# Shaping a minibinder against UniProt A9BAB2

The target is the protein with UniProt accession A9BAB2.

Target sequence: MRQRLTVSESKAIFHKEFPFVVPAVYRRLVDELIVELNLLKNQERFVADGVFAIGLTSIFLDFTKGYKPENQKGILLEAICKCTGFSASNLEQIALEAKKLANGLNTNEIKSLITDNNRDEKESTYKLINKNNHYSRIIAIGIYKLVDMQSNGFNKEEATENSYLDLVNNFGYTKERVEKDVNLYKSSLDKIEKALELIEMNIKDEKRRNKERVSRTKPGQ

Starting binder sequence: SPEEKIRELEEAVQRYPDHAKAWRELGRTLQEMGDYQRAVDSFRQAISMNPEDVDAYKRMAESLRRMGQYWEAIEMYWRALEIAMEGDPELSEQIFRALEEAYVLYYEL

Folding the sequences together gives this model.
Amino acid sequence: MRQRLTVSESKAIFHKEFPFVVPAVYRRLVDELIVELNLLKNQERFVADGVFAIGLTSIFLDFTKGYKPENQKGILLEAICKCTGFSASNLEQIALEAKKLANGLNTNEIKSLITDNNRDEKESTYKLINKNNHYSRIIAIGIYKLVDMQSNGFNKEEATENSYLDLVNNFGYTKERVEKDVNLYKSSLDKIEKALELIEMNIKDEKRRNKERVSRTKPGQ
Amino acid sequence: SPEEKIRELEEAVQRYPDHAKAWRELGRTLQEMGDYQRAVDSFRQAISMNPEDVDAYKRMAESLRRMGQYWEAIEMYWRALEIAMEGDPELSEQIFRALEEAYVLYYEL
């Protein structure tokens, strides 16, 4: 039986592949992705398909919007993927292909796409969009983003909550599970955005107080 | 008896509601008796008084896990890990292994 990496071994590889300091506000994102990818990689029914790739790349981009220095973001994603046995460039390409395939489709057309891509159950070859892939919150976000990308002119919050749920059963999941995970994602994203705003405000306040201190120093006293 | 200890601790936190250690001891005793919901409530009070109490977060997560509230346990393990990470490598490793187990349960692996 082939031995798989433990999460601890994946983290050790991550630190070799990413030899920089991960700012504290992003440490949970990094560690959580390493845990989840390590666990998913070895699941019998797991396939890193287009919906999964959209989910992973979207989660990473959404949570790292404020990441400094900017030139380390690509290296960070590469390290997270490599330490868990994935290829960041392959996943980014797969996500792009899935986005192009779904581009401009309405909900019913996406349902047909899922059906057509899973018509030949005997074929063991890779499929870009799979029914009954091993569930994860990464796939839940992939489904959510798939519809969100089609939402030119939609009321984003209303359409997103209703439209992506219409697809959930076609992927083989329950609406309740997917909705819970999407809502947790939105809440987590709001928390990191607020944390980044507070960090920026504290930096500005410290600069202002230093200016005031310097300007109040009297010569010769 | 454990029931008498709980009553004594409940009287103590009523008299001294800002006593974080009393809330934590109440939570610990309730947890040992399998009253996980009341243990969580007590640990939450301890945390509100001392937000740096790694043990309270860790024990709260353990109670949530025993109740099948796996994502909520994951959140508390992350809080415990964030506090412990810079100061105690052995404790951090223990918390991270518990966190990994909670993800296994959450994903039904």

None of these binders has been made or tested, so every structure and outcome here is computed rather than measured.

## The binder's loops and sixth helix

Is binding impaired by Met85Phe together with Leu109Ile?

Prediction: Yes, it is impaired. In a binder loop, Met85 only grazes target Arg27, whereas Phe85 rests against target His15. At the binder's C-terminus, Ile109 trades target Leu39 and Gln43 for His134. Elsewhere, binder Trp71 leaves target Leu184 for Arg137. Neither mutation can be blamed alone, and the starting design stays.

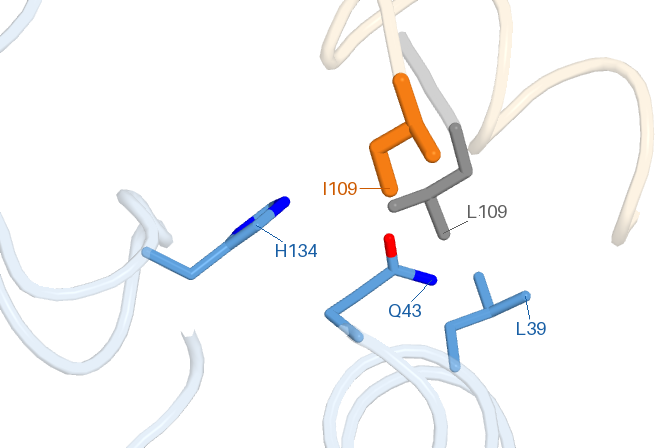
Leu109Ile, with the old side chain in gray, the new one in orange, and target Leu39, Gln43 and His134 in blue. In every panel, a dashed line is a polar contact in that particular model; the text counts only contacts that most of the models share.

What do Met85Trp and Val104Arg together do to binding?

Prediction: They enhance it. Trp85 lies against target Arg27, which methionine hardly reached, while on the binder's sixth helix Arg104 makes less contact with target Leu39 than valine did. A broad indole ring suits an arginine neighbour and may explain the gain, but the mutations are not separated here. Both are carried forward.

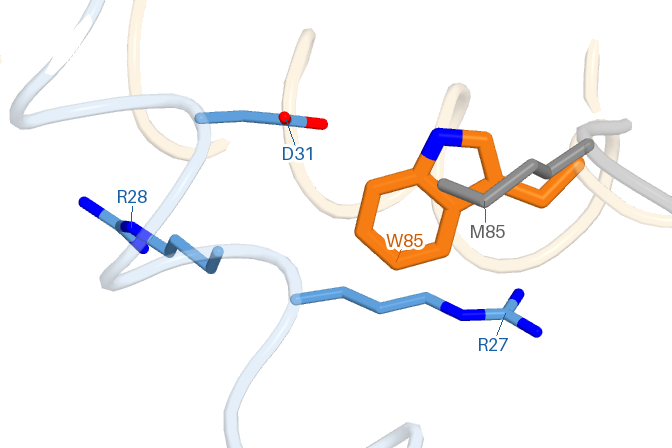
Met85Trp, shown with target Arg27, Arg28 and Asp31.

Would the Glu100Asp mutant bind less well than the best design so far?

Prediction: Yes, less well. Glu100, on the sixth helix, sits against target Val7. The shorter aspartate instead meets target Leu39 and forms a salt bridge with target Arg4. The binder shifts, and its Glu75 and Trp78 both lose target Arg28. The new salt bridge apparently cannot pay for that rearrangement.

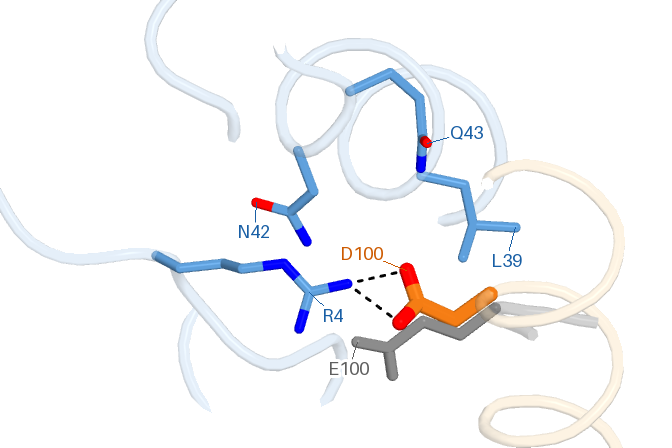
Glu100Asp near target Arg4, Leu39, Asn42 and Gln43, with the old binder laid onto the new pose.

What does Glu100Gln do to the interaction with the target?

Prediction: It loosens the interaction greatly, leaving the binder with no reliable placement. Glutamine keeps glutamate's length but drops its charge, which suggests that the charge matters here. The original contact with target Val7 does not by itself explain so large an effect.

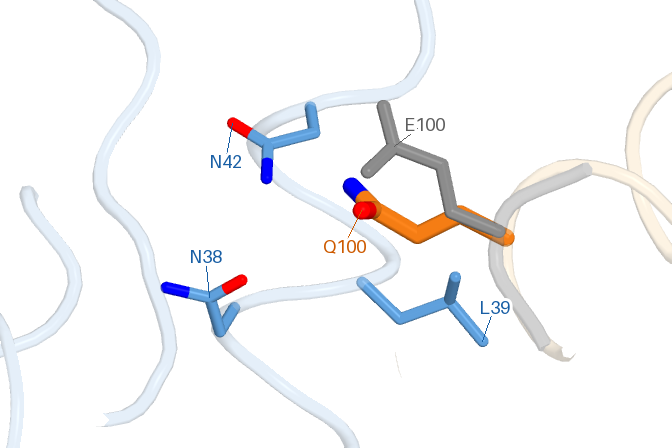
Glu100Gln near target Asn38, Leu39 and Asn42, with the old binder overlaid on the new pose.

Is Glu100Gln combined with Arg104Val a gain, a loss or neutral for binding?

Prediction: A large loss. Valine at binder position 104 sat against target Leu39 in the starting design, yet with Gln100 present, restoring it yields no convincing complex. Glu100 and Arg104 stay.

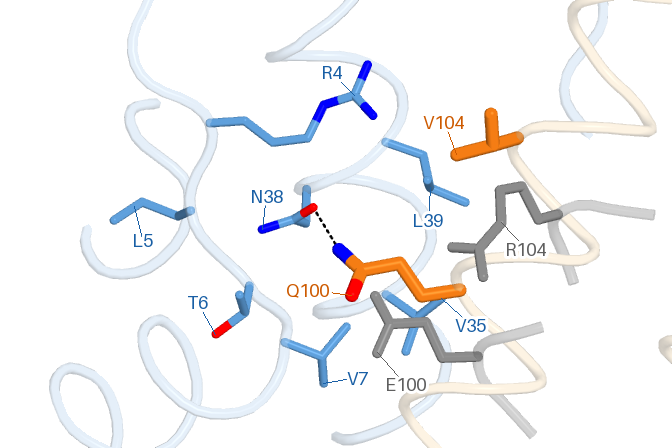
Glu100Gln and Arg104Val, with target residues including Arg4, Val7, Val35 and Leu39.

## Aromatic side chains around target Asp31

Is binding impaired by Trp78Met together with Arg104Val?

Prediction: Yes, severely. Trp78, on the binder's fifth helix, spans target Arg28, Asp31 and Glu32, while Arg104 only brushes target Leu39. The mutant cannot be placed with confidence. Losing the broad ring is the likelier cause, since the starting design accommodates Val104, but this pair cannot prove it.

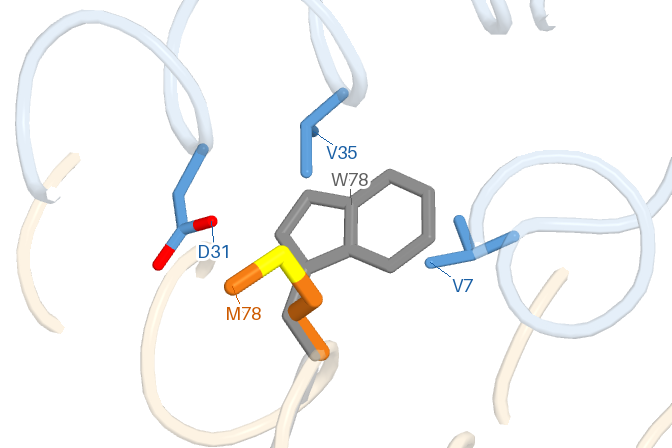
Trp78Met near target Val7, Asp31 and Val35, with the old binder laid onto the new pose.

What does Trp78Glu alone do to binding?

Prediction: It impairs binding greatly, and no dependable pose emerges. Glutamate might seem a partner for target Arg28, but it gives up the ring's flat surface and would bring negative charge toward target Asp31 and Glu32. Both replacements are consistent with a need for a large aromatic side chain, and Trp78 stays.

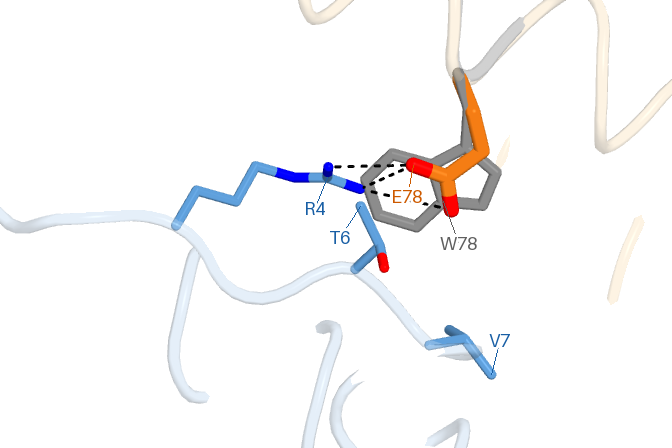
Trp78Glu near target Arg4, Thr6 and Val7, with the old binder overlaid on the new pose.

Would the Phe96Tyr mutant bind less well than the best design so far?

Prediction: No, it would bind better. On the sixth helix, Phe96 nestles among target Val7, Lys11, Asp31 and Val35. Tyrosine keeps that packing and adds hydrogen bonds to Lys11 and Asp31. The site seems to suit a ring for its valines and a hydroxyl for its charged residues.

Farther along, binder Arg104 and Tyr107 settle against target Leu39, while binder Leu109 lets go of target Leu39 and Gln43. Tyr96 is carried forward.

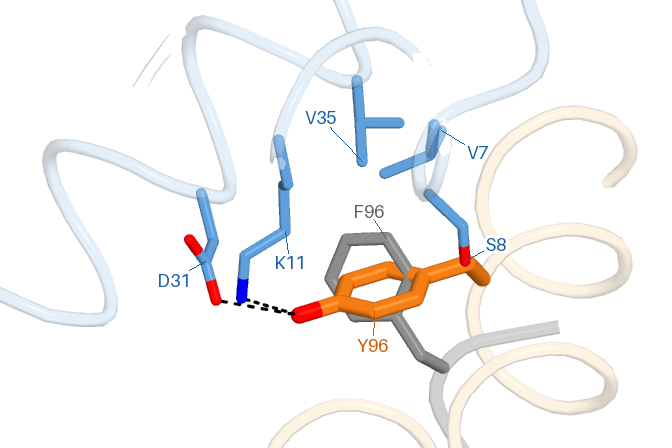
Phe96Tyr among target Val7, Ser8, Lys11, Asp31 and Val35.

## The binder's C-terminus and the contact with target Ser8

What does Leu109Asp do to the interaction with the target?

Prediction: It loosens the interaction sharply. Binder Leu109 now just skims target Arg177, so an acid might look attractive, but Asp109 finds no lasting partner. The pose shifts, binder Trp71 loses target Leu184, and binder Glu75 and Trp78 lose target Arg28. The local contacts do not explain why the effect travels so far.

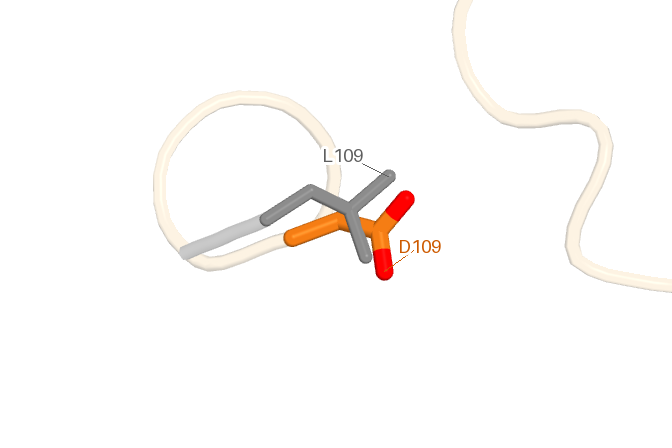
Leu109Asp, with the old binder laid onto the new pose and no target residue close enough to draw.

Is Leu109Gln a gain, a loss or neutral for binding?

Prediction: Neutral. Glutamine touches target Arg177 as lightly as leucine does. Binder Trp78 gains contact with target Val35, while hydrogen bonds from binder Glu93 to target Ser8 and from binder Tyr96 to target Asp31 disappear. The terminus apparently need not be hydrophobic, but the best design so far is unchanged.

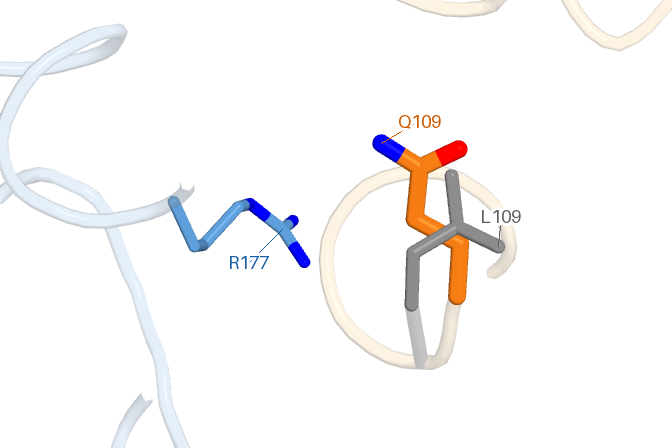
Leu109Gln, shown with target Arg177.

Is binding impaired by Glu93Ser?

Prediction: Yes, heavily. Glu93, on the sixth helix, hydrogen-bonds to target Ser8, and with serine the binder's position becomes uncertain. Serine can form hydrogen bonds too, but it is uncharged and probably too short to bridge the same gap.

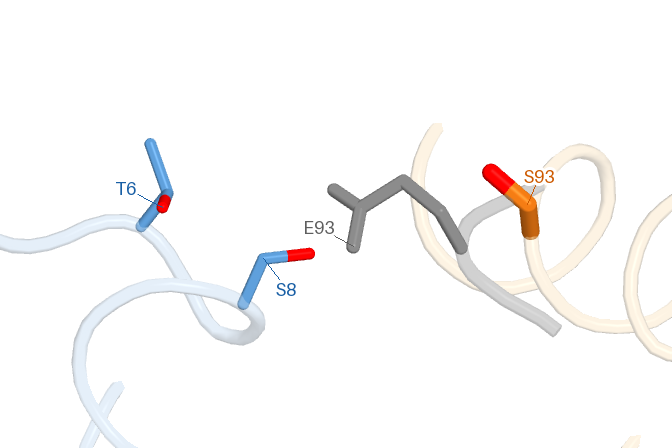
Glu93Ser, shown with target Thr6 and Ser8.

What does Leu109Glu do to binding?

Prediction: It enhances binding. Like leucine, Glu109 only grazes target Arg177, but binder Tyr106 now leans on that arginine, and binder Trp78 reaches target Val35. A loose attraction to Arg177 is plausible, although no salt bridge appears. Given the results with aspartate and glutamine, any such benefit would seem to need both length and charge. Glu109 is carried forward.

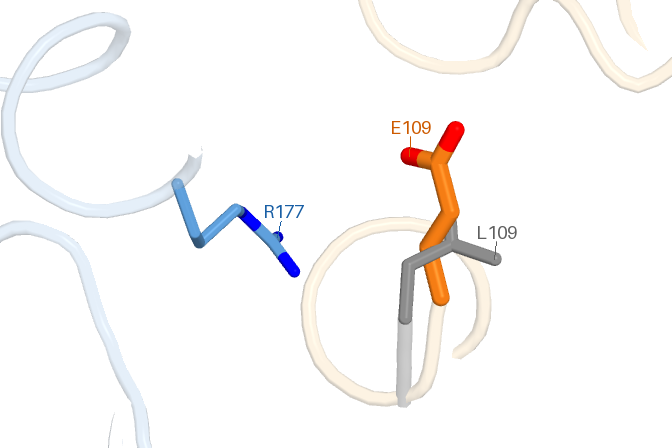
Leu109Glu, shown with target Arg177.

## Polar contacts along the sixth helix

With Tyr96 and Glu109 in the binder, what does Glu100Gln do to the interaction?

Prediction: It again loosens it greatly. In the best design so far, Glu100 both rests on target Val7 and forms a salt bridge with target Arg4. Gln100 meets target Leu39 instead, in a different pose. Taken with the aspartate mutant, this suggests that the position needs glutamate's reach as well as its charge.

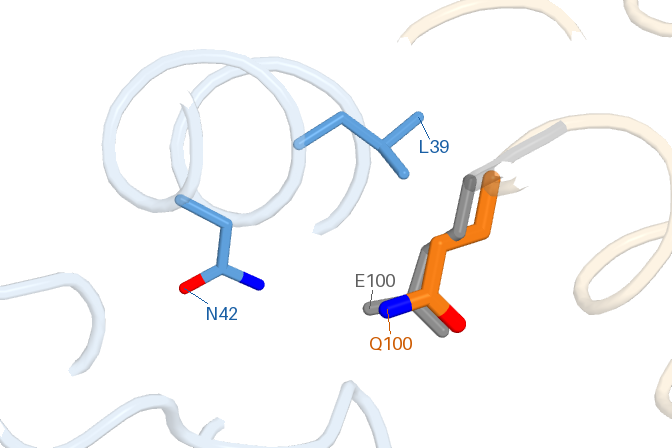
Glu100Gln near target Leu39 and Asn42, with the old binder overlaid on the new pose.

And what does Tyr107Phe do to the interaction with the target?

Prediction: It loosens it drastically. Binder Tyr107 lies against target Leu39, Tyr135, Ser136 and Arg137, and hydrogen-bonds to target Glu36 and the backbone of Arg137. Phenylalanine lacks only the hydroxyl, yet the mutant has no trustworthy pose. Those hydrogen bonds probably anchor this end of the helix, so Tyr107 stays.

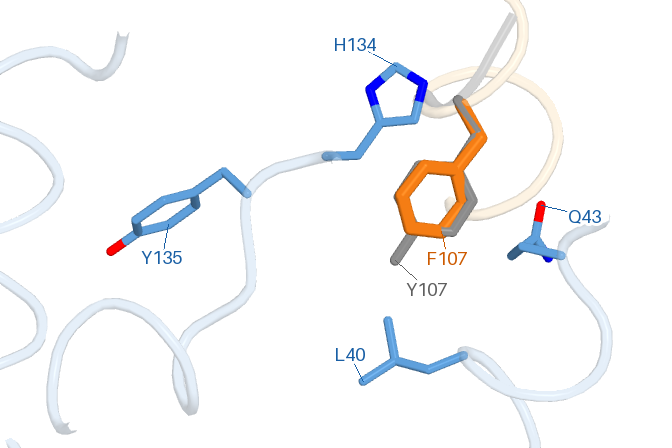
Tyr107Phe near target Leu40, Gln43, His134 and Tyr135, with the old binder laid onto the new pose.

## The whole interface

The best design overall carries Met85Trp, Phe96Tyr, Val104Arg and Leu109Glu. It is predicted to bind far better than the start, and its interface is modelled with confidence.

Final binder sequence: SPEEKIRELEEAVQRYPDHAKAWRELGRTLQEMGDYQRAVDSFRQAISMNPEDVDAYKRMAESLRRMGQYWEAIEMYWRALEIAWEGDPELSEQIYRALEEAYRLYYEE

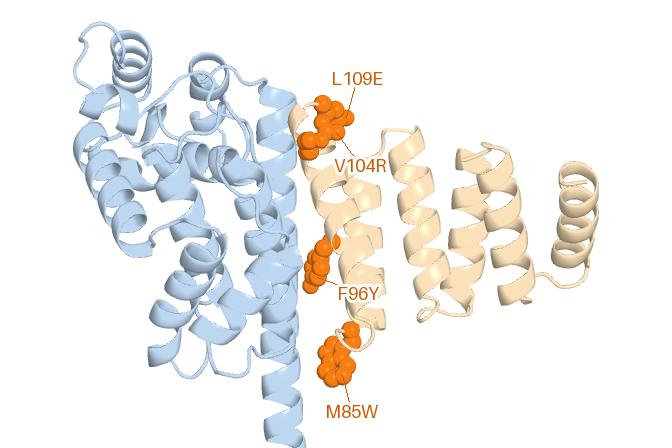
The final complex, with the target in pale blue, the binder in pale orange, and side chains that differ from the start as orange spheres.

What does this target want from a binder? The predictions favor aromatic side chains along the target helix that runs through Arg27 to Leu39. Binder Trp78 supplies a broad ring, while Tyr96 and Tyr107 combine packing with hydrogen bonds, and both outperform phenylalanine. Long acidic side chains are favored at binder positions 93 and 100, facing target Ser8 and Arg4 respectively.

Other modelled contacts come from residues never varied here. Binder Trp71 covers target Leu184, binder Glu75 pairs with target Arg28, and binder Tyr103 and Tyr106 hydrogen-bond to target Glu32 and Asp181 respectively. Binder Trp85 and Arg104 are supported only as a pair, and glutamate fares best among the residues tried at position 109, despite little direct contact.

The predictions argue against giving up the binder's ring at 78, dropping the hydroxyl at 96 or 107, shortening Glu93 to serine, shortening or neutralizing Glu100, and placing aspartate at 109. Against this target, they favor matching each side chain's length and polar groups closely, since even a conservative mutation can unsettle the whole modelled pose.